# Editing a minibinder against mimivirus protein L479

The target is the uncharacterized protein L479 of Acanthamoeba polyphaga mimivirus.

Target sequence: MTDFTNSEKATNYQAVGEFNRTFGHPANTVFQHKIFDENPQTVKLRLDLIKEEVGELVDAVNENNLKEILDACGDILYVVYGMGQVFGINLDHKGPLESIEKPGYPKFSRNYSVNKNVFTESYQDVKKLVDKISDTYNCLDLSVAEKNIGDVSYHLYTILTFVYELSDLVGFDLDEVFDRVHRSNMSKLCLNEQEAVETIEHYKTLPGFESVIVKYRLAVDNKRYVIYNAESGKILKSKYFKLPNFSDLLE

Starting binder sequence: VTLKDHPRFLLDLSVEEYRDFLVLRHRFSKAQARGEKVFIPPEITEAVLDAFLAYAAVFYGIPYKR

All structures and binding effects described here are computed predictions, not measurements.

## Design 1: Leu3Met and Leu10Lys

In the binder's first helix, Leu3 makes a backbone hydrogen bond to the target's Tyr157, while Leu10 makes one to target Lys132 and rests against Phe162. If the binder carried Leu3Met and Leu10Lys, would its predicted binding get stronger?

No, it would weaken greatly, and no reliable bound arrangement emerges. A positive charge beside the target's Phe162 and Lys132 may be unwelcome, but either edit could be responsible. The starting binder remains the parent sequence, the best so far and the basis for further edits.

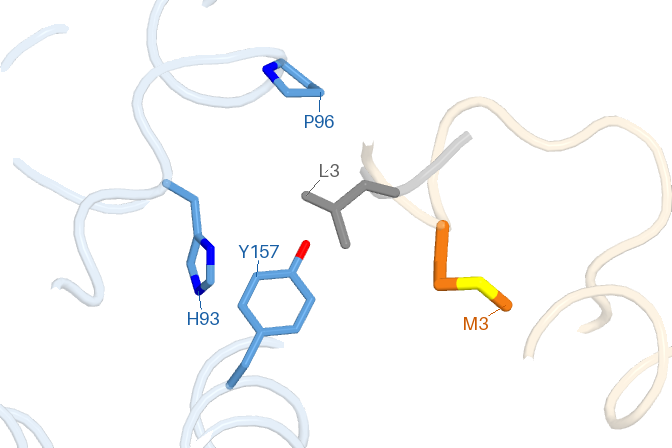
Leu3Met, laid onto the parent's pose near target His93, Pro96 and Tyr157, with the old side chain gray, the new one orange and target residues blue. Throughout, dashed lines are the polar contacts of just the one model drawn; the discussion ignores those that don't recur across predictions.

## Design 2: Leu11Asp and Phe59Lys

Binder Leu11 hydrogen-bonds through its backbone to the target's Lys132 and touches Phe162 and Glu165. Phe59, in the third helix, leans on target Tyr154. Do Leu11Asp and Phe59Lys tend to improve or spoil predicted binding?

They spoil it badly, leaving the binder's placement uncertain. Both put a charge where a hydrophobic side chain meets an aromatic ring, and the aspartate may also repel target Glu165. Neither is kept.

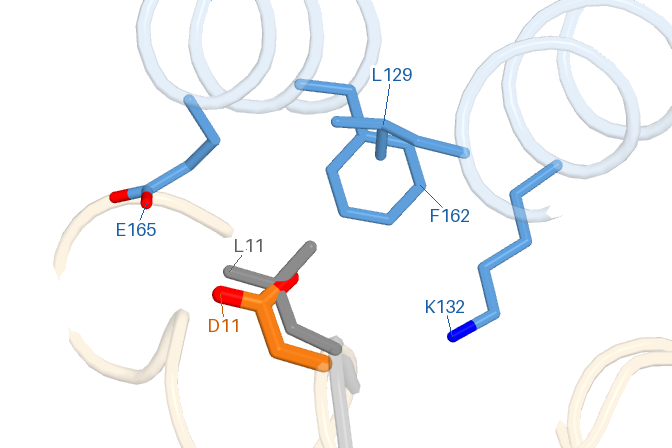
Leu11Asp, laid onto the parent's pose near target Leu129, Lys132, Phe162 and Glu165.

## Design 3: Leu10Tyr

Binder Leu10 lies against the target's Phe162, its backbone bonded to Lys132. Is the Leu10Tyr variant predicted to bind more strongly?

No, it appears to bind far more weakly, with no dependable docking. The site probably has too little room for a rigid ring tipped with a polar hydroxyl. Leucine stays.

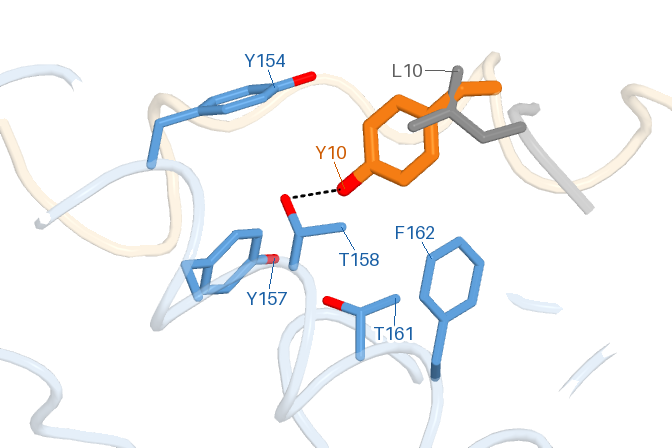
Leu10Tyr beside target Tyr154, Tyr157, Thr158, Thr161 and Phe162.

## Design 4: Leu22Tyr

Leu22, in the binder's second helix, sits against the target's Asp135 and Cys139. Would Leu22Tyr help or hurt the modelled interaction?

It would hurt a great deal, and the complex can no longer be modelled with confidence. The bulky ring may prevent this helix from lying close to the target. The parent sequence is unchanged.

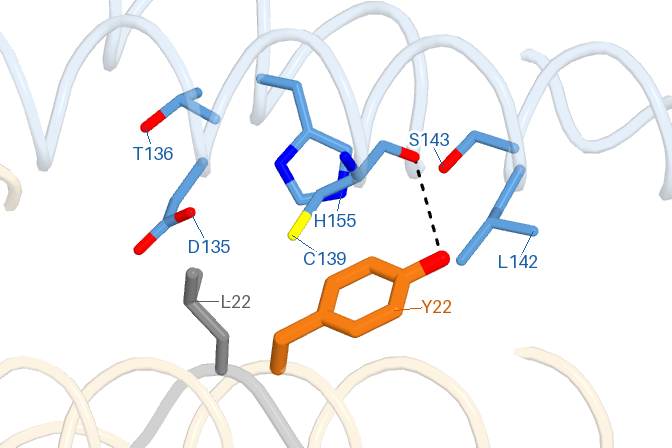
Leu22Tyr beside target Asp135, Thr136, Cys139, Leu142 and His155.

## Design 5: Leu10Ala and Leu22Lys

The binder's Leu10 covers target Phe162, and its Leu22 meets target Asp135 and Cys139. With Leu10Ala and Leu22Lys, would predicted binding get stronger?

No, it would fall sharply, with no trustworthy pose. Alanine gives up most of a hydrophobic side chain, and lysine may bury a charge despite the nearby acid. Their effects cannot be separated, and both are dropped.

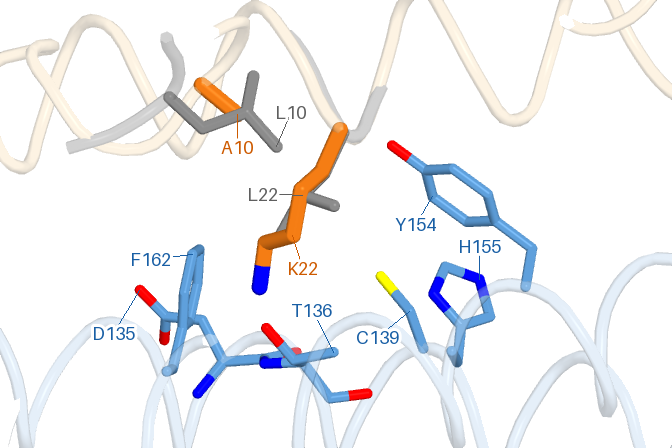
Leu22Lys and Leu10Ala, laid onto the parent's pose near target Asp135, Cys139, Tyr154 and Phe162.

## Design 6: Leu10Phe

Binder Leu10 contacts the target's Phe162 and, through its backbone, Lys132. Is Leu10Phe expected to improve or spoil binding?

It tends to spoil it, though less severely than tyrosine. Phe10 keeps those contacts and reaches target Thr158. Binder Leu3 picks up target Leu97, while binder Pro7 loses Tyr157. A ring probably fits less well than leucine, with tyrosine's hydroxyl adding a further cost. Leucine is retained.

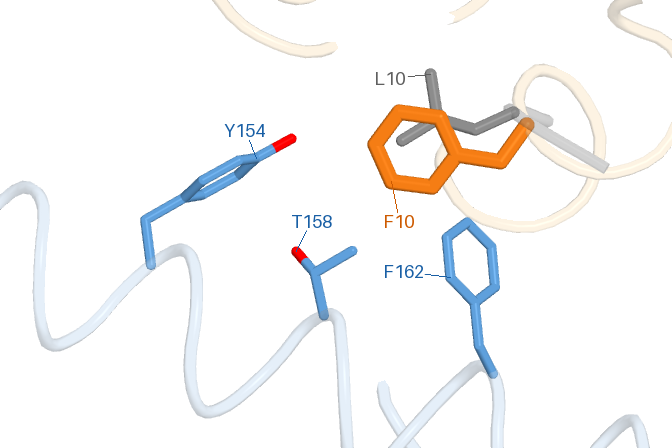
Leu10Phe beside target Tyr154, Thr158 and Phe162.

## Design 7: Arg25Gln and Tyr55Asn

Arg25, in the binder's second helix, forms a salt bridge with target Asp151, hydrogen-bonds to His155 and lies along Tyr154 and His155. Tyr55, in the third helix, also touches target Tyr154. Is the variant with Arg25Gln and Tyr55Asn predicted to bind more strongly?

Yes, it appears to. Gln25 keeps only the Tyr154 contact, and Asn55 both touches and hydrogen-bonds to that tyrosine. The binder shifts: its His26 lies closer against target Glu146, its His6 loses a hydrogen bond to Tyr154, and its Pro7 leaves Tyr157. Smaller side chains may let it settle better, although neither edit can be credited alone. This becomes the parent sequence.

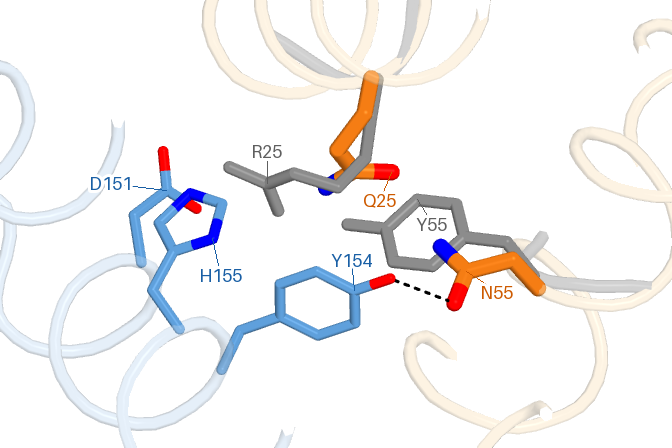
Arg25Gln and Tyr55Asn beside target Asp151, Tyr154 and His155.

## Design 8: Leu11Ile and His26Lys

Binder Leu11 contacts the target's Lys132, Phe162 and Glu165. His26, in the second helix, rests against target Leu142 and Glu146 and hydrogen-bonds to the latter. Would Leu11Ile and His26Lys help or hurt predicted binding?

They would hurt severely, and no convincing complex forms in the model. Isoleucine branches nearer the backbone and may fit poorly, or lysine may fail to replace the histidine ring. Both are discarded.

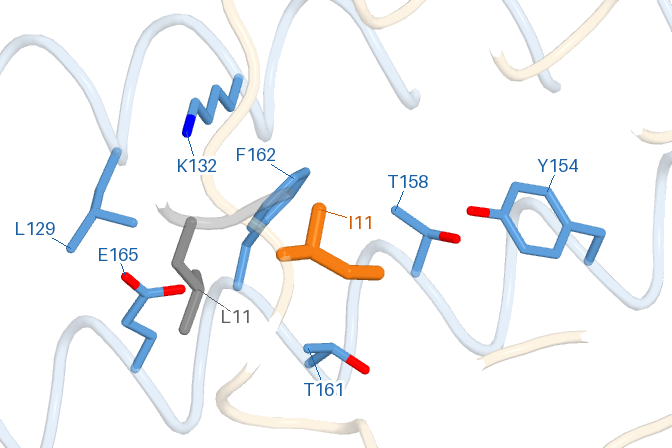
Leu11Ile beside target Leu129, Lys132, Phe162 and Glu165.

## Design 9: Phe9Met

Phe9, in the binder's first helix, has no lasting contact with the target. If the binder carried Phe9Met, would its predicted binding get stronger?

No, it would weaken instead. Met9 also stays clear of the target, and binder Val58 gains a contact with target Pro96. These contacts do not explain the loss; perhaps the ring supports the binder's own fold. Phe9 stays.

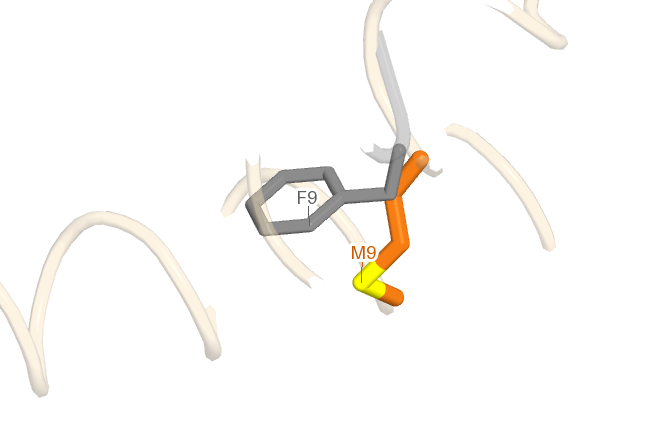
Phe9Met, with no target residue close enough to be drawn.

## Design 10: Leu13Gln and Arg19Tyr

The backbone of Leu13, in a binder loop, hydrogen-bonds to the target's Lys128 and Lys132. Arg19, in the second helix, lies against target Asp135 and forms a salt bridge with it. Do Leu13Gln and Arg19Tyr tend to improve or spoil modelled binding?

They spoil it heavily, leaving no well-defined placement. Tyrosine cannot make the salt bridge, and glutamine might unsettle the loop, so either could be the cause. The parent sequence stands.

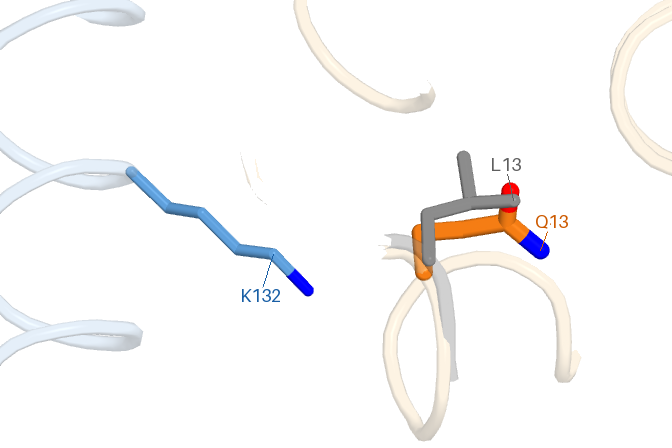
Leu13Gln beside target Lys132.

## Design 11: Lys30Ala and Asn55Tyr

Lys30, in the binder's second helix, forms a salt bridge with target Glu146. Binder Asn55 touches and hydrogen-bonds to target Tyr154. Is the variant with Lys30Ala and Asn55Tyr predicted to bind more strongly?

Yes, it appears stronger. Ala30 makes no steady contact, and the restored Tyr55 touches Tyr154 without a hydrogen bond. Binder His6 regains its bond to that tyrosine, binder Phe21 comes against it, and Gln25 bonds to target Asp151. A closer fit around Tyr154 may outweigh the lost salt bridge, though the edits' shares are unknown. Both enter the parent sequence.

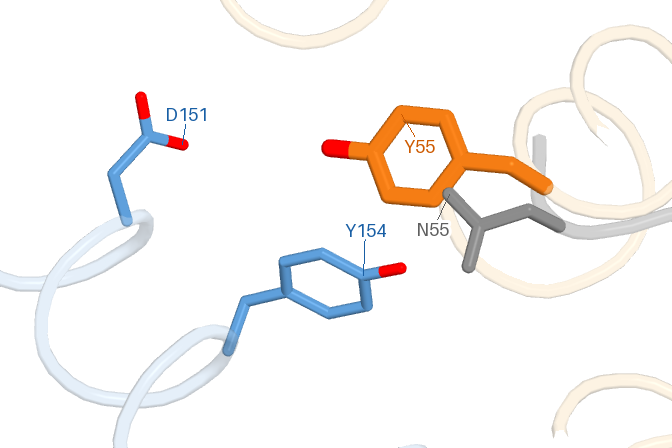
Asn55Tyr beside target Asp151 and Tyr154.

## Design 12: Leu11Phe and Gln25Lys

Binder Leu11 meets the target's Lys132, Phe162 and Glu165. Gln25 now hydrogen-bonds to target Asp151 and His155 and touches Tyr154. Would Leu11Phe and Gln25Lys help or hurt the predicted interaction?

They would hurt. Phe11 adds a contact with target Thr161, and Lys25 forms a salt bridge with Asp151 and lies along Tyr154 and His155. However, glutamine's hydrogen bonds disappear, as does one from binder Ser29 to target Asn148. The broken polar network or the larger ring may be responsible. Neither edit is kept.

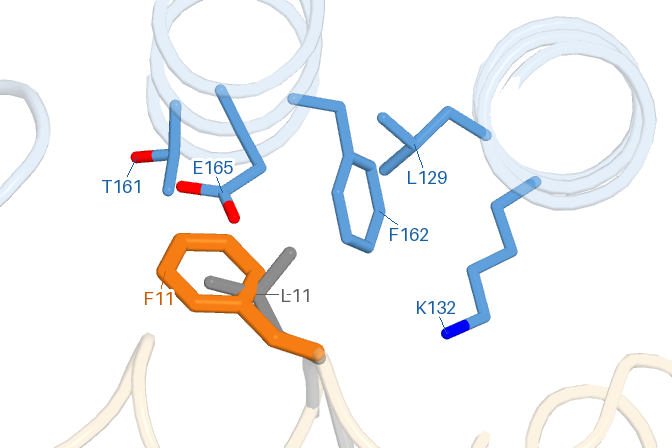
Leu11Phe beside target Leu129, Lys132, Thr161, Phe162 and Glu165.

## Design 13: Leu3Gln and Ser29Asn

Binder Leu3 only grazes the target's Gly95, Ser99 and Tyr157. Ser29, in the second helix, hydrogen-bonds to target Asn148 and Asp151. With Leu3Gln and Ser29Asn, would predicted binding get stronger?

No, it would weaken greatly. Gln3 contacts target Lys94. Asn29 touches and bonds to Asp151 but misses Asn148, and binder His26 loses target Leu142. The larger residue at 29 may displace the helix, though a polar residue at 3 could also matter. Both edits are dropped.

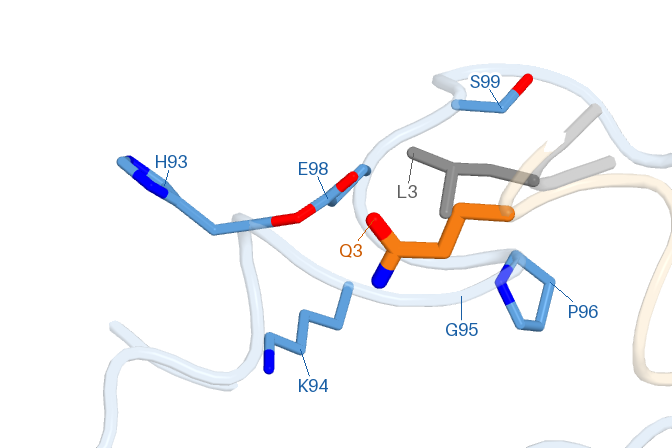
Leu3Gln beside target His93, Lys94, Gly95, Pro96 and Ser99.

## Design 14: Pro7Asp

Pro7, in the binder's first helix, rests against the target's Thr161. Is Pro7Asp expected to improve or spoil binding?

It tends to improve it. Asp7 keeps the Thr161 contact and also touches and hydrogen-bonds to target Tyr157. A carboxylate can accept a bond from a tyrosine hydroxyl, which proline's side chain cannot, and this probably explains the gain. The edit joins the parent sequence.

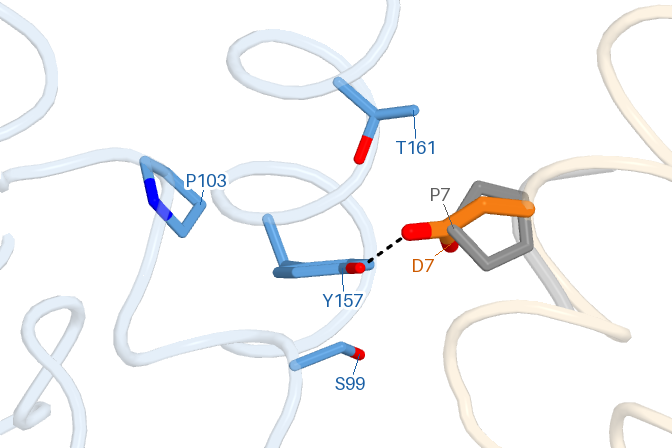
Pro7Asp beside target Ser99, Pro103, Tyr157 and Thr161.

## Design 15: Leu3Ile and Leu22Ala

Binder Leu3 now lies against the target's Ile100 and Tyr157, and binder Leu22 against Asp135 and Cys139. Is the variant with Leu3Ile and Leu22Ala predicted to bind more strongly?

No, it appears comparable. Ile3 keeps Tyr157 but loses Ile100, and Ala22 just brushes Cys139. Unless the edits offset each other, position 22 seems to tolerate shrinking much better than enlargement. The parent sequence is retained.

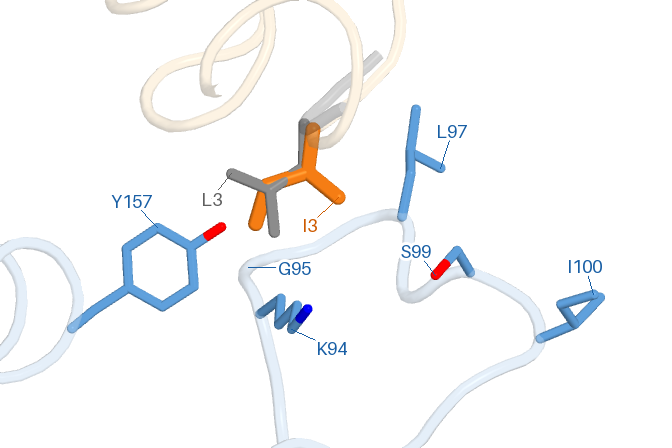
Leu3Ile beside target Leu97, Ser99, Ile100 and Tyr157.

## Design 16: Tyr55Leu

Binder Tyr55 leans on the target's Tyr154. Would Tyr55Leu help or hurt predicted binding?

Neither, really. Leu55 holds the same contact, and binder Phe59 gains one with target Tyr157. Since asparagine also reaches Tyr154 from here, an aromatic ring seems unnecessary. Tyr55 stays.

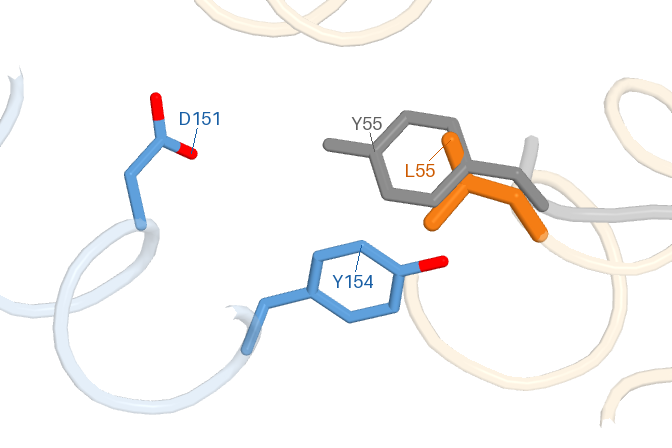
Tyr55Leu beside target Asp151 and Tyr154.

## The resulting binder

The best overall is design 14, which differs from the start by Pro7Asp, Arg25Gln and Lys30Ala. It is predicted to bind far better than the starting binder, with a confidently modelled interface.

Final binder sequence: VTLKDHDRFLLDLSVEEYRDFLVLQHRFSAAQARGEKVFIPPEITEAVLDAFLAYAAVFYGIPYKR

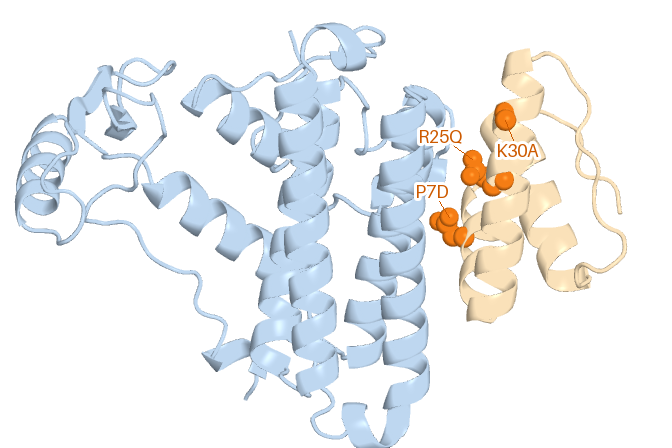
The whole final complex, with the target pale blue, the binder pale orange and side chains that differ from the start shown as orange spheres.

## What this target wants from a binder

The predictions favor leucine at binder positions 10 and 11, against the target's Phe162, with backbone hydrogen bonds from 10, 11 and 13 to target Lys132. Binder Tyr18 also meets Phe162 and bonds to target Thr136, while Arg19 pairs with target Asp135. Position 7 benefits from aspartate, which bonds to target Tyr157, and nearby position 3 accepts leucine or isoleucine.

The target's Tyr154 is surrounded by binder His6, Phe21, Gln25, Tyr55 and Phe59, and position 55 does equally well with leucine. Alongside, the predictions favor compact hydrogen-bonding side chains: binder Gln25 for target Asp151 and His155, Ser29 for Asn148 and Asp151, and His26 for Glu146. Salt bridges from binder positions 25 and 30 appear dispensable.

The clearest things to avoid are aromatic rings at binder position 10, tyrosine at 22, where leucine or alanine fits, and methionine in place of Phe9. Charges at binder positions 10, 11, 22 and 59 also look unfavorable, although that evidence comes only from paired edits.